Engineer: The target is an anti-sigma factor antagonist from Actinomycetota.

Target sequence: MSFDESRFSITEQALDASTSVFSVAGEIHVTTAPQFGAVLTEAVARGRTSMVIDLTAVGFIDSTGLSVLLTALRGVTRAGGRMALVCSNPTVLRLFEITRLDATFAIHAELEPACQAVQGAGSSTSGIP

Starting binder: SLDEKGEKKAEIIFEKEKKKSPDAVLKAIFLLADKTNKIKDPKEFELNLFTAEHLIEKVKEEWGKTNKEALDVATQLEKQLYYKQKAFDAANN

The predicted pose of the binder on its target:
């Protein structure tokens, strides 16, 4: 079995005009983190200022992957939106806890509550009628 | 040697942090690994890597049979160190 052929995928599904769900699968480390980061950064630039990042199918994430998430959180926050994570992998959750990133990210066990938490955020225009 | 210096640093960290919790030791390992992202000096890189590796060995010895969650996190951190070494070697050769 080759470790250098680890699978990585990310797909986007729009929930509304400013909100997307990103379904991530595989492993996030030094070789896959650049693609992961580029997808999220480009989504914010396209007006996807709120996002749910579904990590349910992610088997491994390291500090480079966590840095991508932090960078995306900063971008979403500057755009006035919200970010939520979906994660149920006990080992990945324990990593968030020991690094105190569970206080930084809104982490949900299931997709639907995460989507509800971010929808509507940042979709308002700056003017009030 | 850098490995011996790393082992001595790991012993100091382990004895201090294990009094708090297994999670405190695992956090120390994560922070050492994360720190290597910004290290360009090969000696500094290797010292941090060896220290983290020796801490992982201590976690496995201390809790490997009694704390599955600590073992699983330590194993993920070990995999992280492997990829960091690989990336460092590629950038410097």
């Amino acid at each position: 079995m080759s470790f250098d052929e680890s699978r990585f995928s990310i797909t986007e599904q729009a929930l509304d005009a400013s909100t997307s769900v990103f379904s991530v699968a595989g492993e996030i480390h030094v070789t896959t983190a650049p693609q992961f980061g580029a997808v999220l950064t480009e989504a914010v630039a396209r007006g996807r200022t709120s996002m749910v990042i579904d990590l349910t199918a992610v088997g491994f994430i390291d500090s480079t992957g966590l840095s991508v998430l932090l960078t995306a959180l900063r971008g979403v926050t500057r755009a006035g939106g919200r970010m939520a994570l979906v994660c149920s992998n006990p080992t990945v959750l324990r990593l968030f806890e020991i690094t105190r990133l569970d206080a930084t990210f809104a982490i949900h066990a299931e997709l639907e509550p995460a989507c509800q938490a971010v929808q509507g955020a940042g979709s308002s225009t700056s003017g009030i009628p | 040697s850098l490995d011996e210096k790393g082992e001595k640093k790991a012993e100091i960290i382990f004895e201090k942090e294990k009094k708090k919790s297994p999670d405190a030791v695992l956090k120390a390992i994560f922070l050492l690994a994360d720190k290597t992202n910004k290290i360009k000096d090969p000696k500094e890189f290797e010292l941090n890597l060896f220290t983290a590796e020796h801490l992982i060995e201590k976690v496995k010895e201390e809790w490997g049979k009694t704390n599955k969650e600590a073992l699983d996190v330590a194993t993920q951190l070990e995999k992280q160190l492997y990829y960091k070494q690989k990336a460092f070697d590629a950038a410097n050769n």

All structures and binding effects here are computed predictions, not measurements.

What's the binding verdict on editing the binder's Phe30 to Gln and Tyr83 to Val?

Analyst: Unfavorable: much weaker predicted binding, so the starting binder remains our reference. Its Phe30, on helix 2, rests against target Ser63, Leu66, Leu95 and Thr99, while its Tyr83, on helix 4, meets target His29 and Phe60. The variant cannot be placed reliably. Losing both rings probably removes important nonpolar packing.

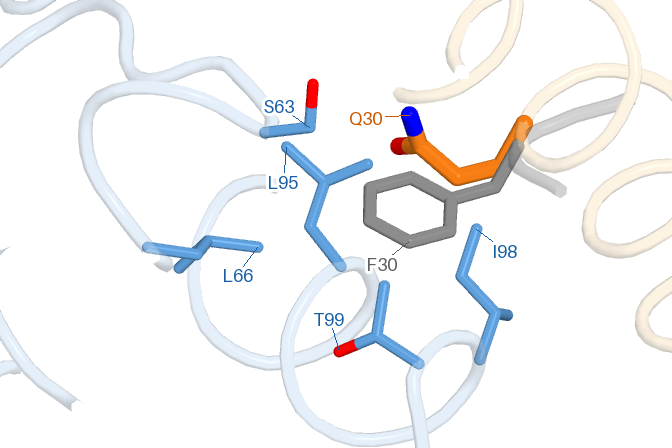
Binder Phe30 to Gln, with the old side chain gray, the new one orange, and target residues including Leu66, Leu95 and Thr99 blue. Throughout, dashed lines are the polar contacts of just the one model drawn; the description keeps to bonds found in a majority of the models.

Engineer: Tighter or looser after Gln76 to His and Gln80 to Arg?

Analyst: Far looser, as modelled. In the reference, these helix 4 glutamines hydrogen-bond to the target backbone at Gly59 and Ser63, respectively. No dependable binding arrangement emerges for the variant. Arginine may be too long for its spot, but the effects of the two edits cannot be separated.

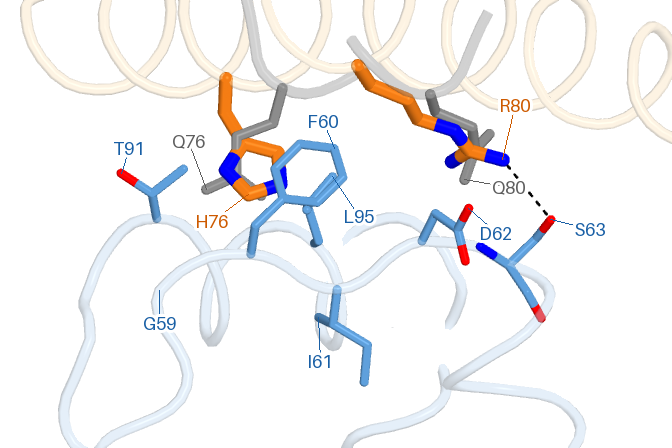
Binder Gln76 to His and Gln80 to Arg, beside target Gly59, Phe60, Asp62 and Ser63.

Engineer: Up, down, or flat: binding after Leu26 to Lys and Asp72 to Leu?

Analyst: Sharply down in the prediction. Binder Leu26 only grazes target Ile98, as binder Asp72 does target Thr91, yet the variant's placement becomes uncertain. Such light contacts do not explain so large a loss.

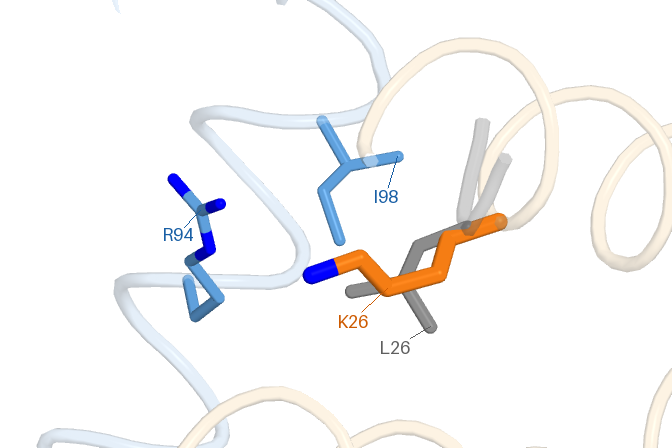
Binder Leu26 to Lys, near target Arg94 and Ile98.

Engineer: What's the verdict on Gln76 to Trp?

Analyst: Indifferent: no real change in predicted binding. Tryptophan keeps the packing against target Phe60 and Thr91, adds Ile61 and Leu95, and hydrogen-bonds to the backbone of Ile61 instead of Gly59. There seems to be room for a large hydrophobic group, but the edit is not kept.

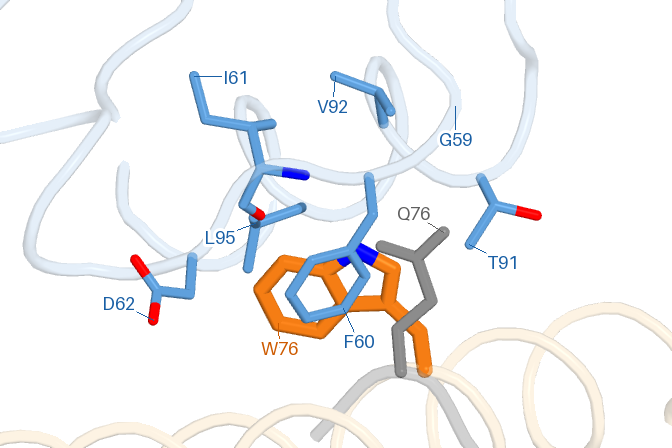
Binder Gln76 to Trp, among target Phe60, Ile61, Thr91 and Leu95.

Engineer: Tighter or looser with Asn37 to Tyr and Lys84 to Tyr?

Analyst: Neither, really, by the prediction. Binder Asn37 hardly reaches the target, whereas both tyrosines lie against target Val30 and Thr64. Binder Tyr84 also meets target Asp62 and retains lysine's hydrogen bond to target Ser63. The added contact brings no evident benefit, and the reference stands.

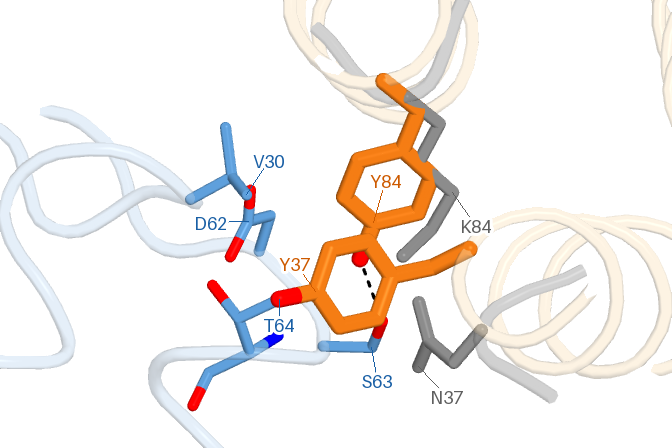
Binder Asn37 to Tyr and Lys84 to Tyr, with target Val30, Asp62, Ser63 and Thr64.

Engineer: Up, down, or flat after Asp23 to Trp and Lys79 to Trp?

Analyst: Predicted binding is down. Two salt bridges disappear: binder Asp23 with target Arg94, and binder Lys79 with target Glu27. The binder's Trp23 still lies against target Arg94 and Ile98, and its Trp79 against target Phe60, but packing apparently fails to make up for what is lost.

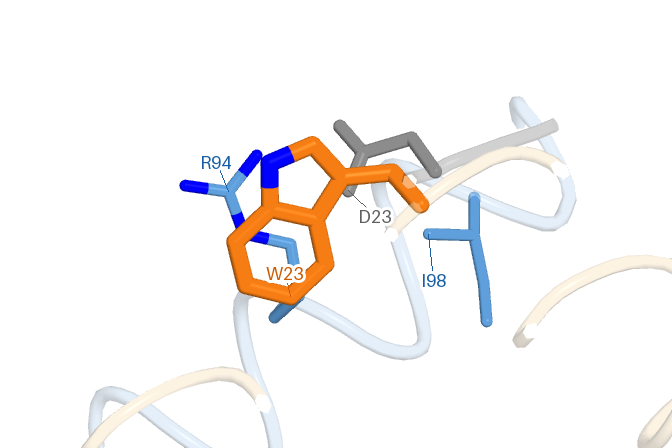
Binder Asp23 to Trp, beside target Arg94 and Ile98.

Engineer: What's the verdict on Lys79 to Trp alone?

Analyst: Unfavorable: far weaker computed binding, with no trustworthy placement. Lysine offers a positive tip to target Glu27 and a hydrocarbon stem to target Phe60, and tryptophan cannot supply that charge. The contacts do not explain why this fares worse than the double edit.

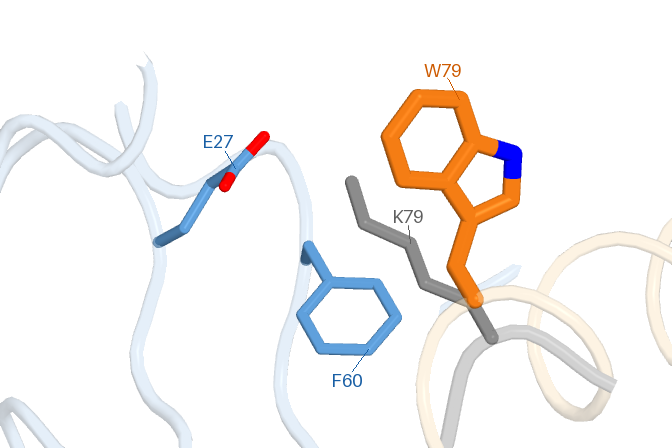
Binder Lys79 to Trp, beside target Glu27 and Phe60.

Engineer: Tighter or looser after Lys79 to Met and Lys86 to His?

Analyst: Much looser, the prediction says, and the bound geometry is unclear. Binder Lys86 has no lasting target contact in the reference, so suspicion falls on position 79. Methionine resembles lysine's stem but cannot form the salt bridge to target Glu27.

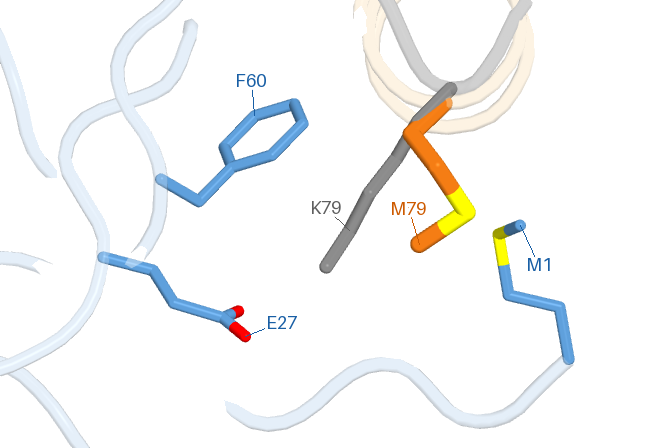
Binder Lys79 to Met, with target Met1, Glu27 and Phe60.

Engineer: Up, down, or flat with Asp23 to Phe?

Analyst: Flat, as computed. This helix 2 position trades its salt bridge to target Arg94 for packing against that residue, and still meets target Ile98. That bridge looks replaceable, which points to losing binder Lys79 as the trouble in the double tryptophan variant. The reference is unchanged.

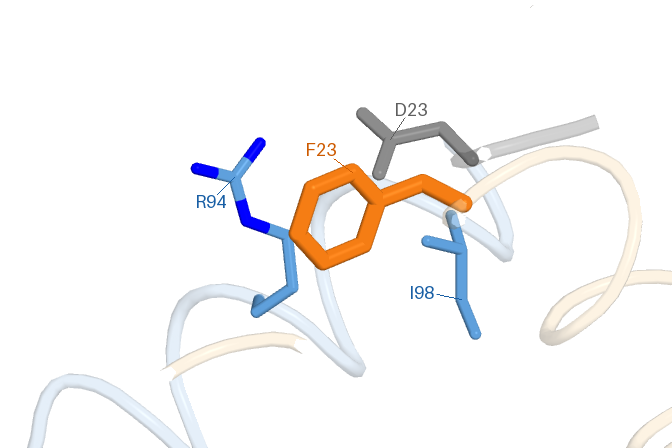
Binder Asp23 to Phe, near target Arg94 and Ile98.

Engineer: What's the verdict on Asn37 to Arg with Gln80 to Ser?

Analyst: Indifferent: expected binding is about the same, and neither edit is kept. Binder Arg37 only skims the target. Binder Ser80 gives up glutamine's hydrogen bond to the target's Ser63 backbone and makes one to target Asp62, plausibly an even exchange.

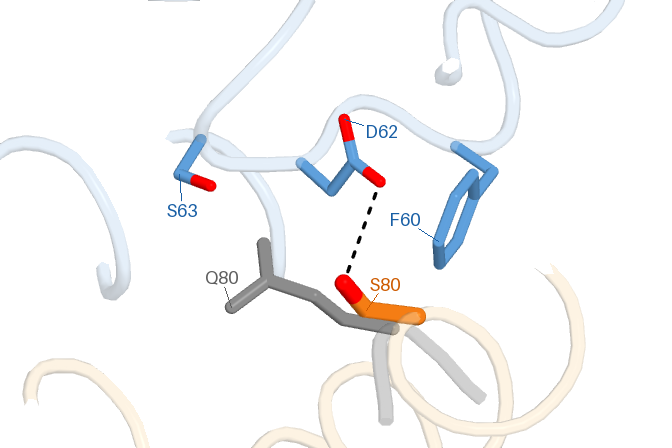
Binder Gln80 to Ser, with target Phe60, Asp62 and Ser63.

Engineer: Tighter or looser after Lys84 to Ala?

Analyst: Much tighter in the prediction, and this becomes the reference. Alanine, on helix 4, loses the hydrogen bond to target Ser63 and makes no persistent contact itself. Elsewhere, binder Leu26 and Val73 gain packing against target Ile98, and binder Asn37 against target Thr64. Binder Lys27 also no longer sits close to the similarly positive target Arg100. Removing a long side chain may let the helices settle better, which tyrosine's bulk would not allow.

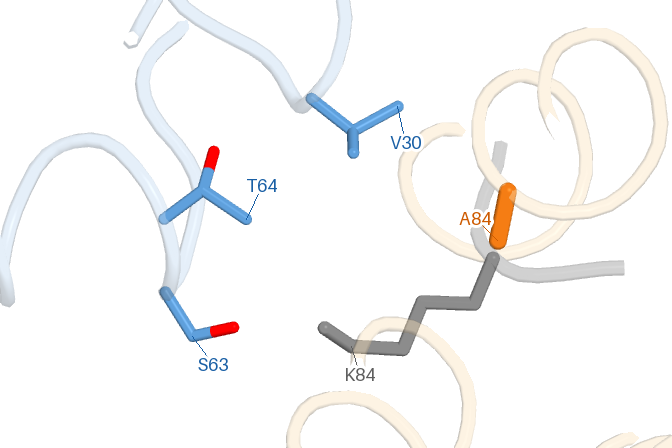
Binder Lys84 to Ala, near target Val30, Ser63 and Thr64.

Engineer: Up, down, or flat after Glu69 to Pro?

Analyst: Predicted binding is flat, so glutamate stays. Its salt bridge from helix 4 to target Arg94 gives way to a glancing touch from proline. This charge pair with Arg94 also seems dispensable.

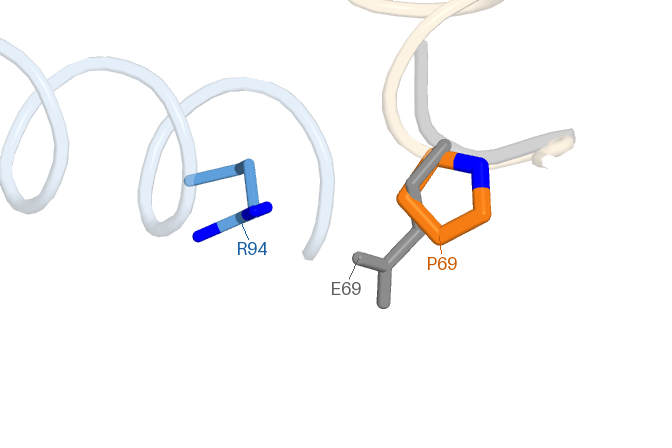
Binder Glu69 to Pro, beside target Arg94.

Engineer: What's the verdict on Leu77 to Met and Ala84 to Lys?

Analyst: Unfavorable: much weaker modelled binding. Binder Met77 merely brushes target Leu95 and Ile98. Binder Lys84 regains its hydrogen bond to target Ser63, but the binder's Leu26 and Lys27 lose their packing with target Ile98, as does its Asn37 with target Thor64. This largely mirrors the alanine result, making lysine the likely cause.

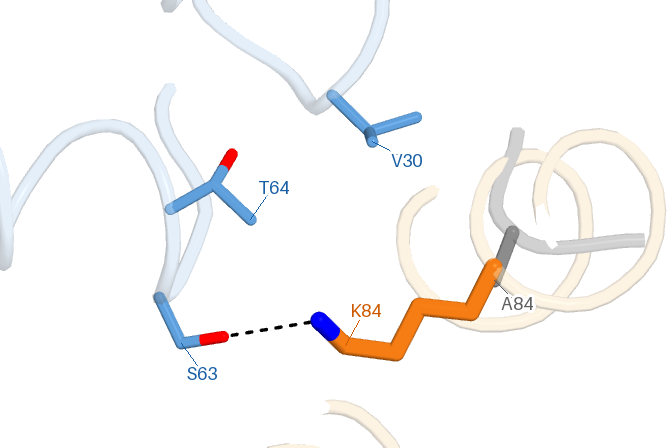
Binder Ala84 to Lys, with target Val30, Ser63 and Thr64.

Engineer: Tighter or looser with Glu69 to Ser and Gln80 to Glu?

Analyst: Tighter, as predicted, and both edits join the reference. Binder Ser69 hydrogen-bonds to target Arg94 in place of the salt bridge. Binder Glu80 keeps the hydrogen bonds to target Ser63 and its backbone, and adds packing there. A carboxylate is a good hydrogen-bond acceptor, which may offset sitting near the negative target Asp62, though neither edit can be credited alone.

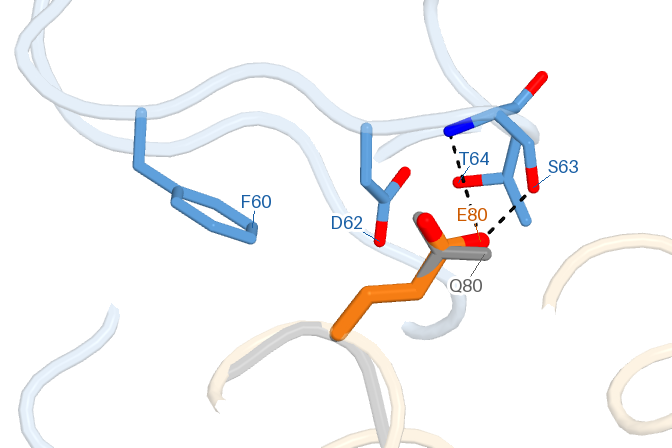
Binder Gln80 to Glu, beside target Asp62, Ser63 and Thr64.

Engineer: Up, down, or flat after Phe30 to Gln and Lys79 to Glu?

Analyst: Far down, by the prediction, with no convincing bound arrangement. Glutamine replaces the ring facing target Leu66 and Leu95 with a polar group, and glutamate would face target Glu27 with a like charge. Either could hurt.

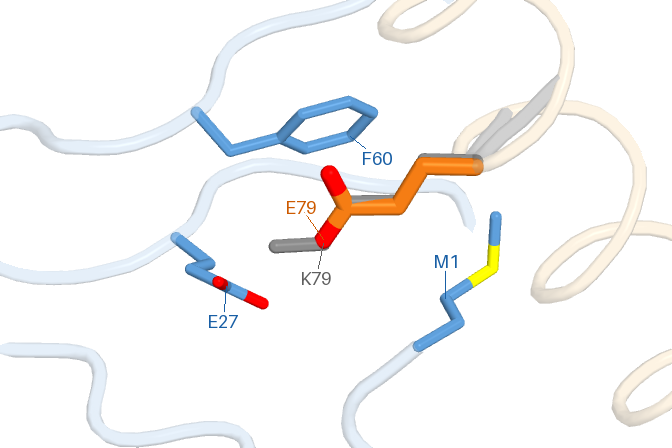
Binder Lys79 to Glu, overlaid on the reference's pose, with target Met1, Glu27 and Phe60.

Engineer: What's the verdict on Lys79 to Tyr?

Analyst: Unfavorable: weaker predicted binding. Tyrosine preserves the packing against target Phe60 but loses the salt bridge to target Glu27. With no other contact changing, this is the clearest suggestion that the positive charge matters here.

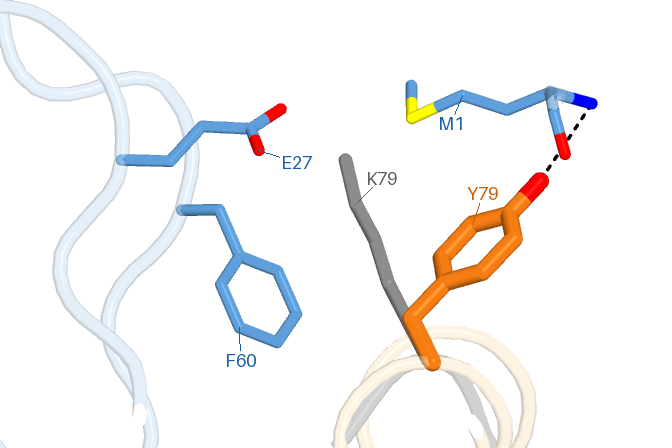
Binder Lys79 to Tyr, near target Met1, Glu27 and Phe60.

Engineer: Tighter or looser after Lys27 to Tyr and Gln76 to Leu?

Analyst: Tighter, as modelled, and both carry forward into the reference. Binder position 27, on helix 2, shifts its packing from target Ile98 to Thr99. Binder Leu76 gives up a hydrogen bond to the target's Ile61 backbone, keeps target Phe60 and Thr91, and adds Asp62 and Leu95. Leucine plausibly suits this largely nonpolar patch, but tryptophan brought no gain there, so shape or the accompanying tyrosine may matter.

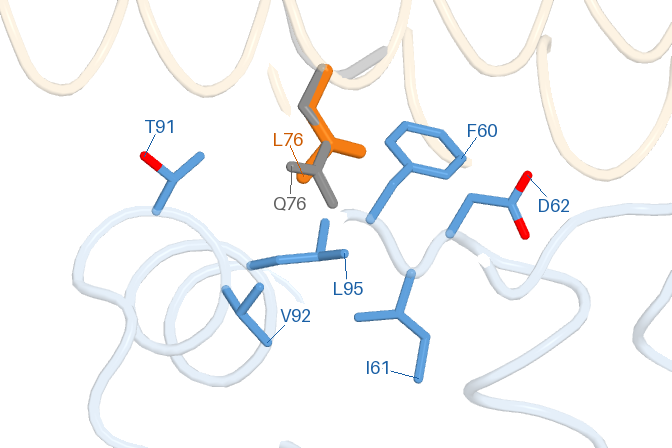
Binder Gln76 to Leu, among target Phe60, Asp62, Thr91 and Leu95.

Engineer: Up, down, or flat with Asn37 to Arg and Glu80 to Arg?

Analyst: Expected binding is steeply down, and the variant has no reliable placement. In the reference, binder Asn37 meets target Val30 and Thr64, and binder Glu80 hydrogen-bonds to target Ser63. Arg37 was tolerated alongside Ser80, while both variants with Arg80 fare badly. Arg80 is therefore the likelier problem, despite the negative target Asp62 nearby.

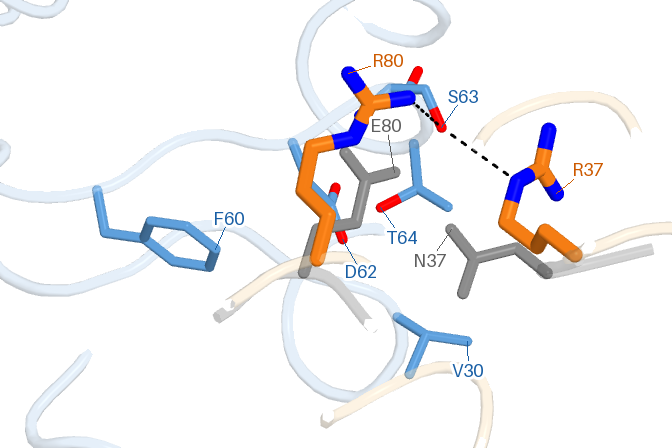
Binder Asn37 to Arg and Glu80 to Arg, with target Val30, Asp62, Ser63 and Thr64.

Engineer: What's the verdict on Tyr27 to Phe and Lys86 to Arg?

Analyst: Indifferent: no real change in computed binding, so the reference holds. Binder Phe27 keeps the contact with target Thr99 and adds Ile98, suggesting that tyrosine's hydroxyl is unnecessary. Binder position 86 still makes no consistent contact.

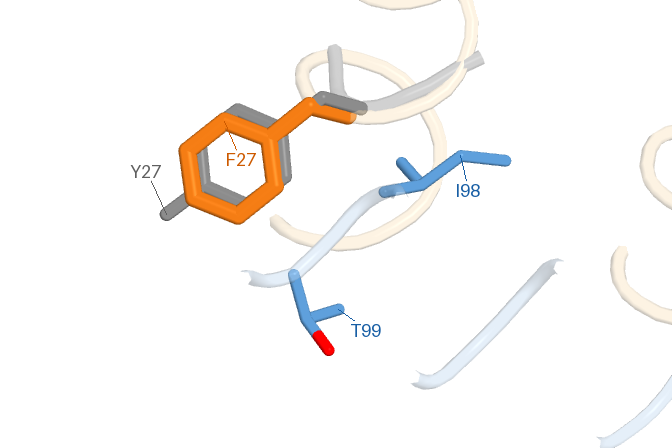
Binder Tyr27 to Phe, beside target Ile98 and Thr99.

Engineer: Which design comes out best overall?

Analyst: The one carrying Lys27 to Tyr, Glu69 to Ser, Gln76 to Leu, Gln80 to Glu and Lys84 to Ala. It is predicted to bind far better than the start, with a confidently modelled interface.

Final binder: SLDEKGEKKAEIIFEKEKKKSPDAVLYAIFLLADKTNKIKDPKEFELNLFTAEHLIEKVKEEWGKTNKSALDVATLLEKELYYAQKAFDAANN

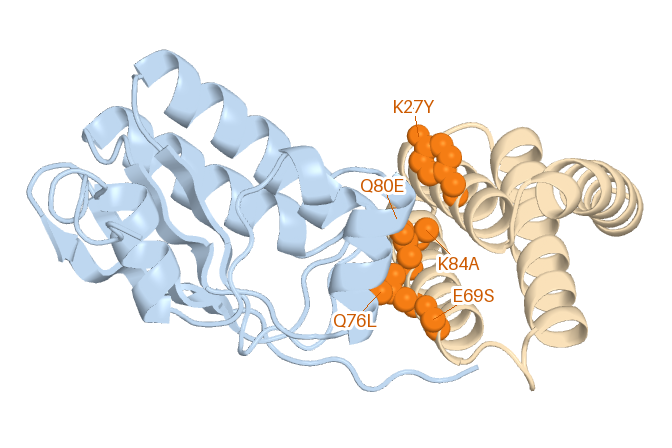
The whole final complex, with the target pale blue, the binder pale orange, and side chains that differ from the start as orange spheres.

Engineer: What does this target want from a binder?

Analyst: The predictions favor nonpolar packing from helices 2 and 4: binder Phe30 against target Leu66, Leu95 and Thr99, binder Leu76 against target Phe60, Thr91 and Leu95, binder Tyr83 against target His29 and Phe60, and a ring at binder position 27 beside target Thr99. They also favor hydrogen bonds from binder Glu80 to target Ser63 and from binder Ser69 to target Arg94. Support for all of these comes from paired edits.

Single edits give the firmest lessons: the predictions favor lysine at binder position 79, paired with target Glu27, and a small side chain, alanine, at 84. Either salt bridge to target Arg94 appears individually expendable. On the binder, the predictions argue against a neutral or negative residue at 79, lysine at 84, and probably arginine at 80 or glutamine in place of the ring at 30.